Student: The target is an interleukin-17C-like protein from Atheriniformes, with this sequence: MRTCDQLKESRDTCEQAVDDVLKGEKNETNLRSLSPWEYCIDRDVGRFPTDISIARCLCQGCVTDQSNNMDYNSVPVCGQMMVLWRKKCPQNPDKYVVRKYFISVPVGCTCVRPGYTSSHK

The starting nanobody, numbered sequentially like the target, is: QVKLEESGGGLVQAGRSLRLSCAASEHSISYPIYGWFRQAPGKERESVAVIEWGSGDTSYADSVKGRFTISRDNAKKTLYLQMNSLKPEDTAVYYCAAGKPFDEDNASWGQGTQVTVSS

A model of the two together, with the target as the first chain:
Amino acid sequence: MRTCDQLKESRDTCEQAVDDVLKGEKNETNLRSLSPWEYCIDRDVGRFPTDISIARCLCQGCVTDQSNNMDYNSVPVCGQMMVLWRKKCPQNPDKYVVRKYFISVPVGCTCVRPGYTSSHK
Amino acid sequence: QVKLEESGGGLVQAGRSLRLSCAASEHSISYPIYGWFRQAPGKERESVAVIEWGSGDTSYADSVKGRFTISRDNAKKTLYLQMNSLKPEDTAVYYCAAGKPFDEDNASWGQGTQVTVSS
């Protein structure tokens, strides 16, 4: 599995994702979804776990009968994940401060209707 | 790195309100802490309000509690600072920032927006 920085060099991934969904030849849920996504590794050496698999939506719209339909939006679905952050102590560089922290991690994508800004609630 | 752009500053009379916005280029799980800071002429930059993006947990400087509110809009990737009951001592350049817990030295900063409160 590639890091997320490595995946940024790919292009036209939505067109390939649409083709994969329409052909129906893939078994993986993320490649069968009407809001398809890929996984990549977010890597941070100051974090435990250092490597976290995250989802990135492959299309801005959603796959319908024949194409990427921009009447809908693909949006990430996020889960909470506990991580530990460490930093060297300023007064004692041989020691670390470790703190528990909860982050929001995209774990897949879902298809939603486009609409108003979230300020409309 | 997250790129940040502030807007909404300006000249406002004391007692009035102003809302600052900070647009983020994208979210990163590596930068879960967002905040507003300010620097008045001849003074050091100070923390105004901080929000943990995921949980929504906030903290405020004592000088702004009850008057300022930090918030975020997840869909728009935008951080806000609602400033009510403004005082002349709130005059400063306001900066938004994004960073990691305990690592303020490596935060990403915006360019700043001037807020001037007249008597």

Tutor: All structures and effects here are computed predictions, assessed at the binding interface rather than measured.

Student: How would binding shift if the binder took on E52F?

Tutor: It would probably not shift. Glu52 in CDR2 hydrogen-bonds to and packs against target Tyr101, and phenylalanine keeps only the packing. Elsewhere, a backbone hydrogen bond to target Gln80 appears and one to target Lys87 disappears, perhaps an even trade. The starting design remains the running best.

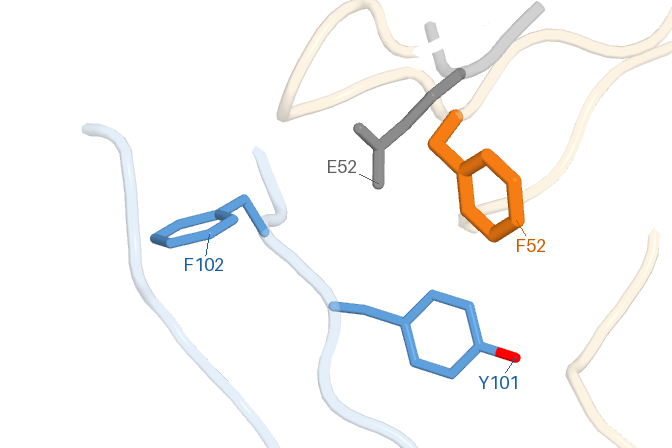
E52F beside target Tyr101 and Phe102, with the old side chain gray, the new one orange and target residues blue. The close-ups each come from a single predicted structure, whose polar contacts are dashed; the text follows the consensus of the predictions, so the two can differ.

Student: Is S30T+P32Y+P101E tolerated without loss of affinity?

Tutor: No, predicted affinity falls sharply. Ser30 in CDR1 hydrogen-bonds to target Asp44, while Pro32 in CDR1 and Pro101 in CDR3 lie against target Tyr101, with Pro101 also touching Trp85. Replacing the prolines may loosen both loops, but the candidate has no reliable placement, and no single substitution can be blamed.

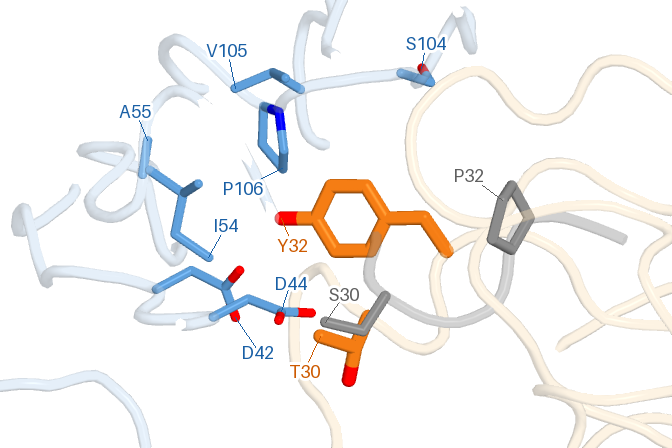
S30T and P32Y, with target Asp42, Asp44 and Ile54.

Student: Would S30M+P32T+F102S be a gain or a loss?

Tutor: A large predicted loss, with no convincing docked arrangement. Methionine cannot reproduce Ser30's hydrogen bond, threonine lacks Pro32's rigidity, and serine removes the CDR3 ring that rests on target Arg99. Any of these could matter.

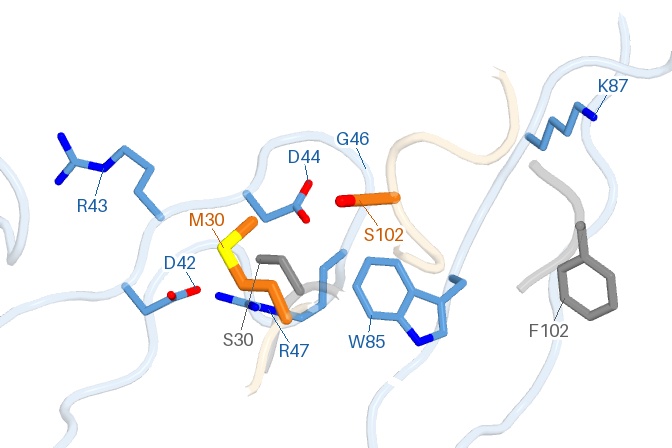
F102S and S30M laid onto the earlier pose, near target Asp44, Trp85 and Lys87.

Student: How would binding respond to E104D?

Tutor: It would probably stay the same. Neither acid makes steady target contact from this CDR3 position. Neighboring Asp103 gains a salt bridge to target Lys87, without evident benefit, so the running best is unchanged.

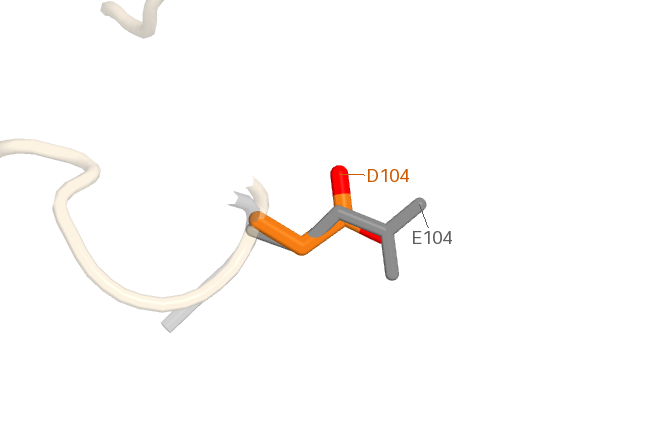
E104D, with no target residue close enough to draw.

Student: Is E52V tolerated?

Tutor: Yes, with predicted affinity about unchanged. Valine only grazes target Tyr101 and Phe102. Binder Pro32 loses its Tyr101 packing, and the same exchange of backbone bonds occurs as with E52F. Glu52 seems dispensable in this pose, though it stays in the running best.

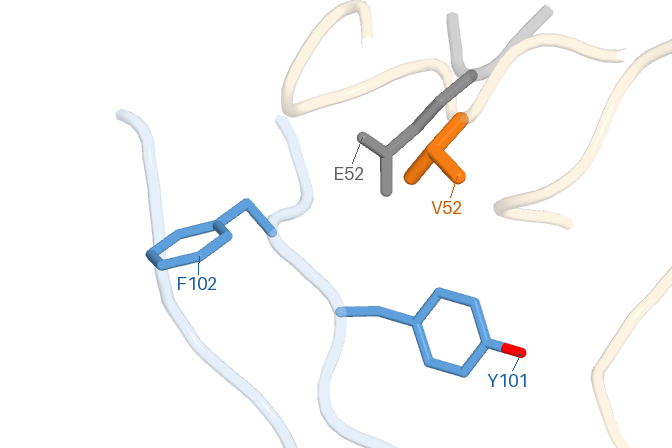
E52V beside target Tyr101 and Phe102.

Student: Would K100E be a gain or a loss?

Tutor: A large loss is predicted. Lys100 in CDR3 forms a salt bridge with target Asp44 and packs against Trp85. The candidate cannot be placed with confidence, plausibly because reversing the charge turns attraction into repulsion.

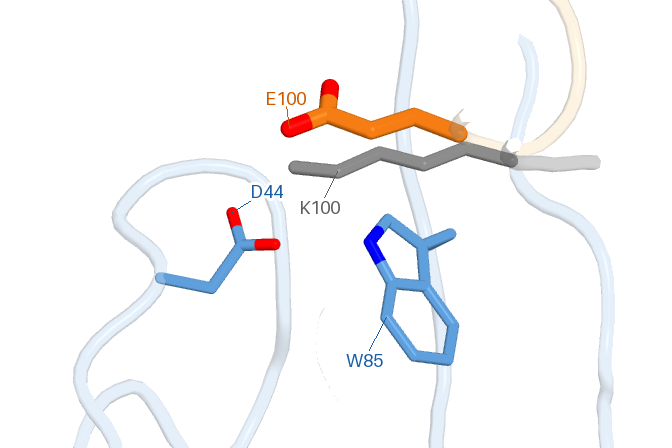
K100E with target Asp44 and Trp85.

Student: How would binding shift with P32K+E52Y+F102W?

Tutor: It would likely weaken, and the binding mode becomes uncertain. Position 52 has already accepted an aromatic ring, so suspicion falls more on losing Pro32 or enlarging the binder's Phe102 next to target Arg99, though neither is isolated.

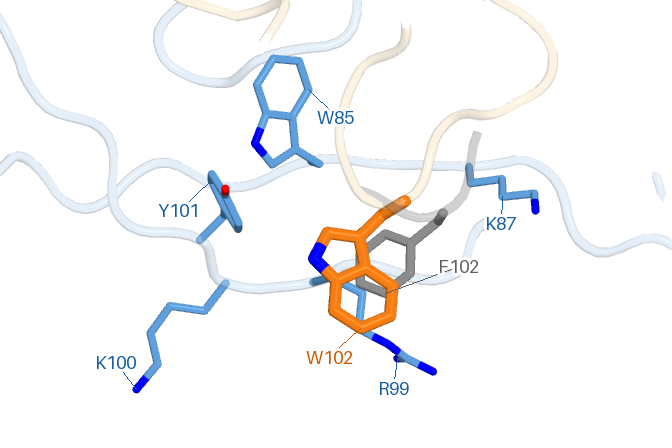
F102W among target Trp85, Lys87, Arg99 and Tyr101.

Student: Does affinity survive S30Y+E52F+F102Q?

Tutor: No, it is predicted to drop steeply, and no dependable pose emerges. E52F alone is neutral, which points toward the bulky tyrosine replacing Ser30 beside target Asp44, the polar glutamine replacing a hydrophobic ring, or the combination.

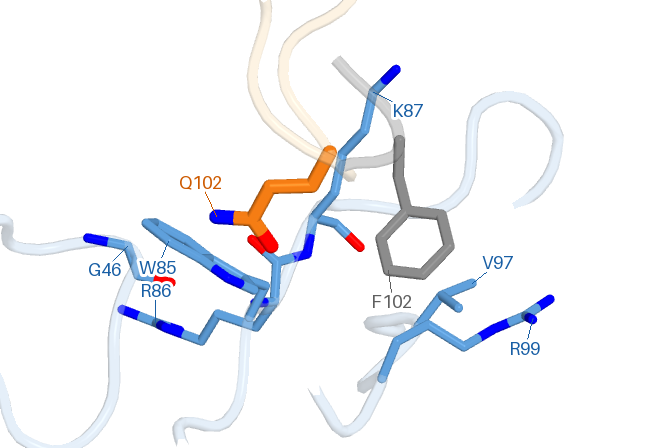
F102Q laid onto the earlier pose, near target Trp85, Lys87 and Arg99.

Student: Would I29L be a gain or a loss?

Tutor: A predicted gain. Ile29 in CDR1 packs against target Asp42, Ile52 and Ile103. As the pose shifts, leucine keeps these, reaches target Ile54 and adds a backbone hydrogen bond to Asp42. Branching farther from the backbone may suit this hydrophobic patch better. This candidate becomes the running best.

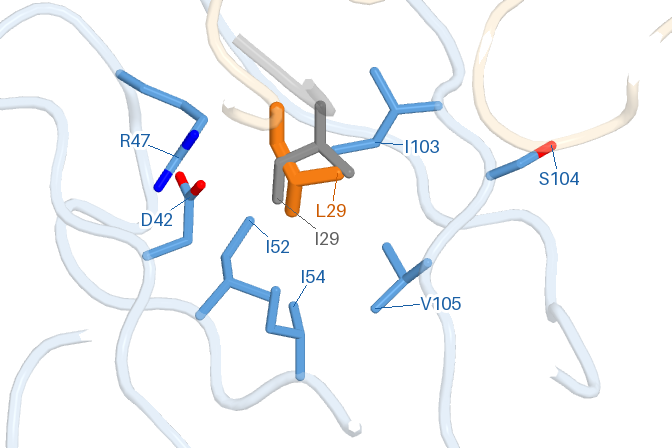
I29L with target Asp42, Ile52, Ile54 and Ile103.

Student: How would binding change with G99R+F102L?

Tutor: It would probably strengthen. The binder's Phe102 packs only on target Arg99, whereas leucine nestles among Trp85, Arg86, Lys87, Val97 and Arg99, with backbone hydrogen bonds to Lys87 and Tyr101. The pose shifts, and binder Glu52 and Gly54 bond to the backbone of target Phe102, although binder Lys100 leaves Trp85.

The binder's new Arg99 has no steady target contact, so leucine is the likelier cause, but an indirect effect on the loop is possible. Both substitutions join the running best.

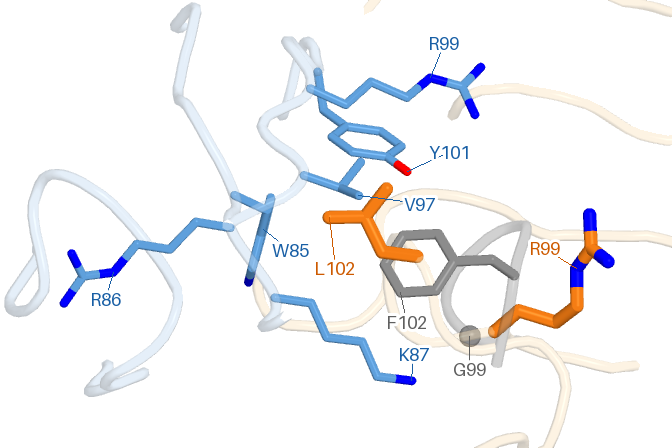
F102L and G99R, with the old binder laid onto the new pose, near target Trp85, Lys87, Val97 and Arg99.

Student: Is H27V tolerated?

Tutor: No, predicted affinity is lost. His27 in CDR1 hydrogen-bonds to the backbone of target Ser104 and packs on Pro106, and valine does neither. Binder Leu29 also loses its Asp42 bond and Ile54 packing, suggesting that histidine helps seat the loop.

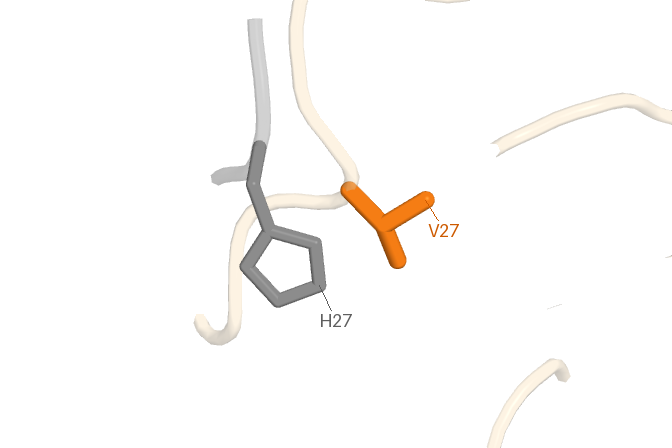
H27V, with the old binder laid onto the new pose and no target residue close enough to draw.

Student: Would E52T+G54N be a gain or a loss?

Tutor: A large predicted loss. Threonine gives up Glu52's hydrogen bond and packing with target Phe102. Asparagine still bonds to target Gln80 and Phe102, but glycine's backbone-to-backbone pairing is gone. The pose shifts, and binder Pro32, Ser55 and Asn74 lose contacts. CDR2 may now need a close fit, though the two effects cannot be separated.

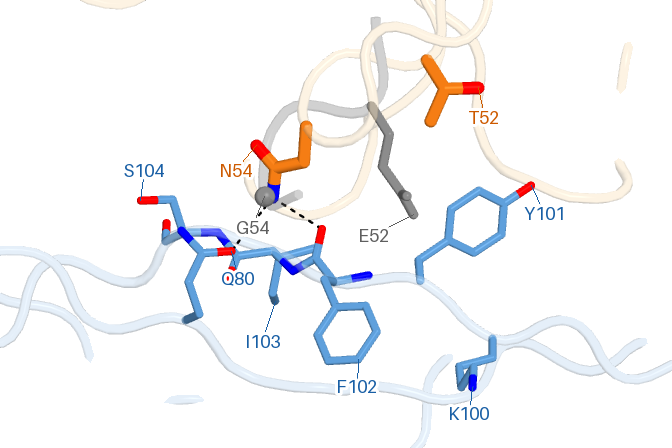
G54N and E52T with target Gln80, Tyr101 and Phe102.

Student: What would S55G do to binding?

Tutor: It would likely weaken it. Ser55 in CDR2 rests against target Phe102, which glycine merely brushes. Backbone bonds from binder Leu29 and Leu102 also disappear, and a regained salt bridge between binder Lys100 and target Asp44 does not compensate. Even a small side chain seems useful here.

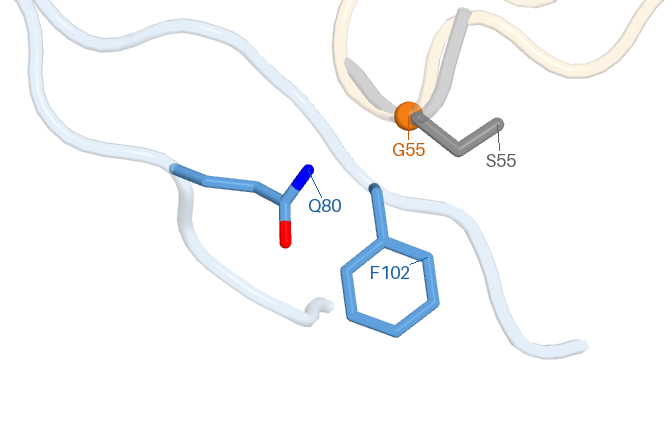
S55G beside target Gln80 and Phe102.

Student: Is S28T+S30H+D57S tolerated?

Tutor: Yes, and predicted affinity even improves. Where Ser30 bonds only to target Asp44, histidine bonds to both Asp42 and Asp44 and packs on the latter. Its ring nitrogens suit this acidic pair. Thr28 and Ser57 make no steady contact, so histidine is the plausible, unproven driver.

Framework Ala75 also gains packing on target Pro76, while Leu29 loses its Asp42 bond and Ile52 packing, and Leu102 its Lys87 bond. All three substitutions enter the running best.

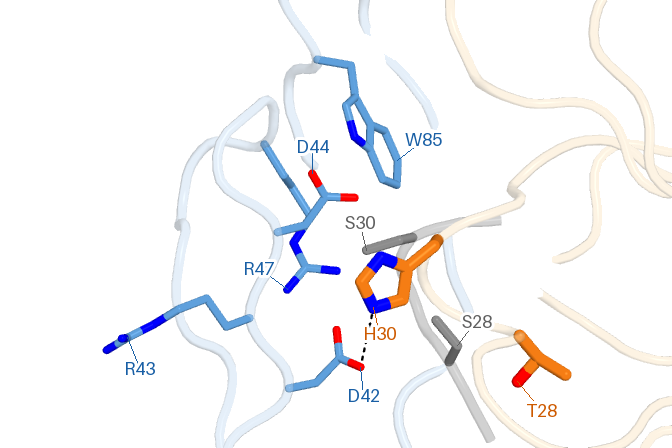
S30H and S28T with target Asp42, Asp44 and Arg47.

Student: Would P32W+L102Y be a gain or a loss?

Tutor: A predicted loss. Pro32 packs on target Trp85 and Tyr101, whereas tryptophan finds no steady contact. The binder docks differently, with its Tyr102 bonding to target Asp44 and Arg47 and abandoning leucine's site by Val97. The larger rings may not fit the previous arrangement.

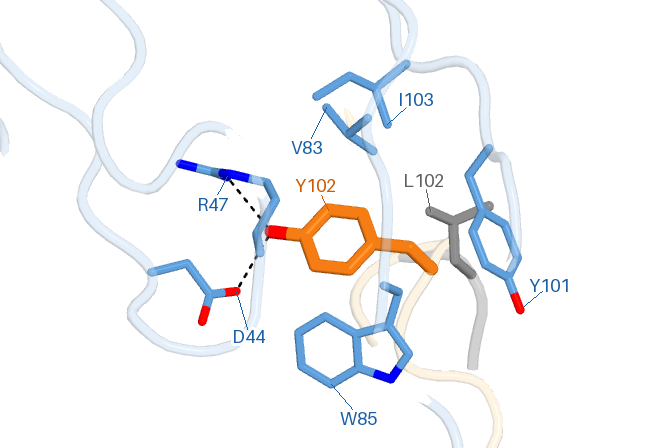
L102Y, with the old binder laid onto the new pose, near target Asp44, Arg47, Trp85 and Tyr101.

Student: How would binding shift with E52Q+G54L+P101L?

Tutor: It would likely weaken greatly, with no trustworthy pose. These substitutions alter both CDR2 residues that bond to target Phe102, plus the proline against target Trp85 and Tyr101. Crowding at position 54 or a looser CDR3 could be responsible.

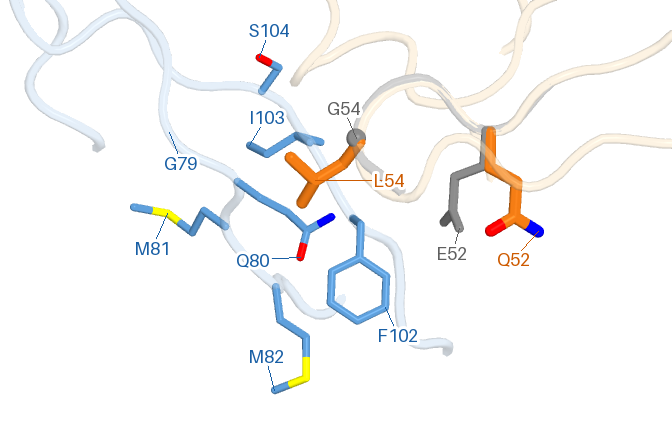
G54L and E52Q laid onto the earlier pose, near target Gln80 and Phe102.

Student: Is E52F+P101I tolerated?

Tutor: No, predicted affinity drops sharply and the docking is unresolved. It is tempting to blame the lost proline, since E52F is neutral in the starting design. But Glu52 now bonds to target Phe102's backbone, which a phenylalanine side chain cannot do, so either substitution may matter.

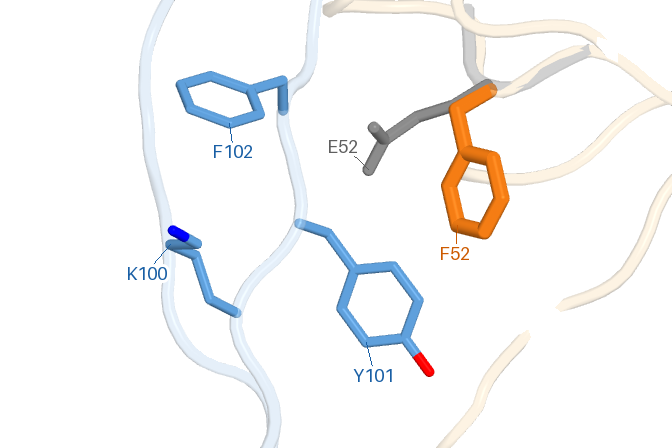
E52F laid onto the earlier pose, near target Lys100, Tyr101 and Phe102.

Student: Would L102D be a gain or a loss?

Tutor: A large predicted loss. Of leucine's packing partners, aspartate keeps only target Arg86, and it lies near the like charge of target Asp44. Binder Asn74 and Ala75 lose packing too. Despite its lysine and arginines, this site seems to favor a nonpolar group against their carbon chains.

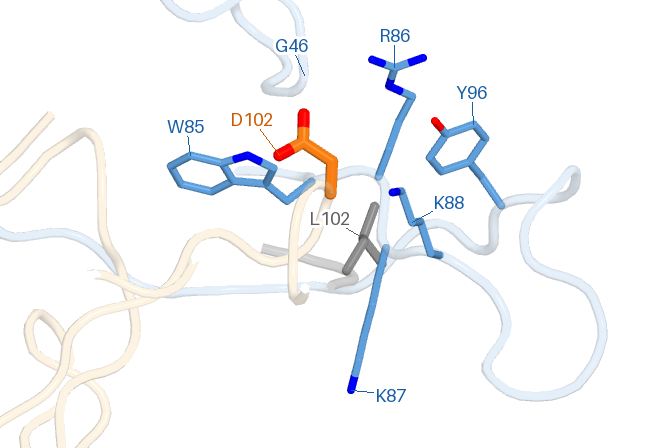
L102D, with the old binder laid onto the new pose, near target Trp85, Arg86 and Lys87.

Student: Which design is best overall?

Tutor: The one carrying S28T+I29L+S30H+D57S+G99R+F102L. It is predicted to bind far better than the start, with moderate confidence in its interface. Its sequence is: QVKLEESGGGLVQAGRSLRLSCAASEHTLHYPIYGWFRQAPGKERESVAVIEWGSGSTSYADSVKGRFTISRDNAKKTLYLQMNSLKPEDTAVYYCAARKPLDEDNASWGQGTQVTVSS

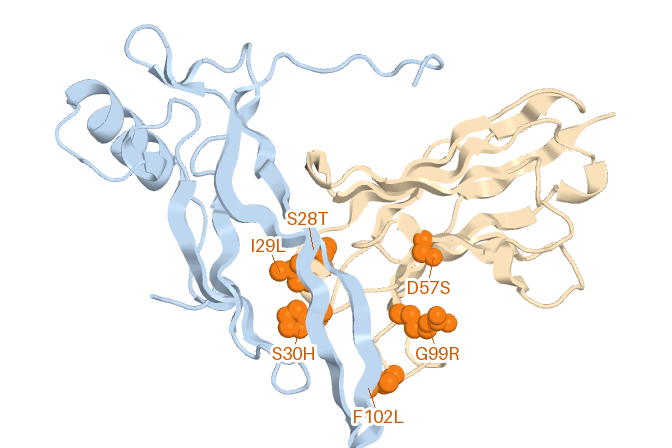
The final complex, with the target pale blue, the binder pale orange and side chains that differ from the start as orange spheres.

Student: What does this target want from a binder?

Tutor: The predictions favor leucine at binder position 102, among target Trp85, Val97 and the neighboring basic side chains, and another at 29, against target Ile54 and Ile103. At 30 they favor a hydrogen-bonding group, here histidine, facing target Asp42 and Asp44.

They also favor keeping Pro32 and Pro101 against target Trp85 and Tyr101, although neither is replaced on its own. Binder Glu52, Gly54 and Ser55 fit closely along target Phe102, and framework Asn74 and Ala75 extend the interface to target Cys78 and Pro76.

They disfavor acids at binder positions 100 and 102, near target Asp44, as well as replacing His27 with valine or removing Ser55's side chain. A position that tolerates substitution in one pose may not do so once the pose shifts.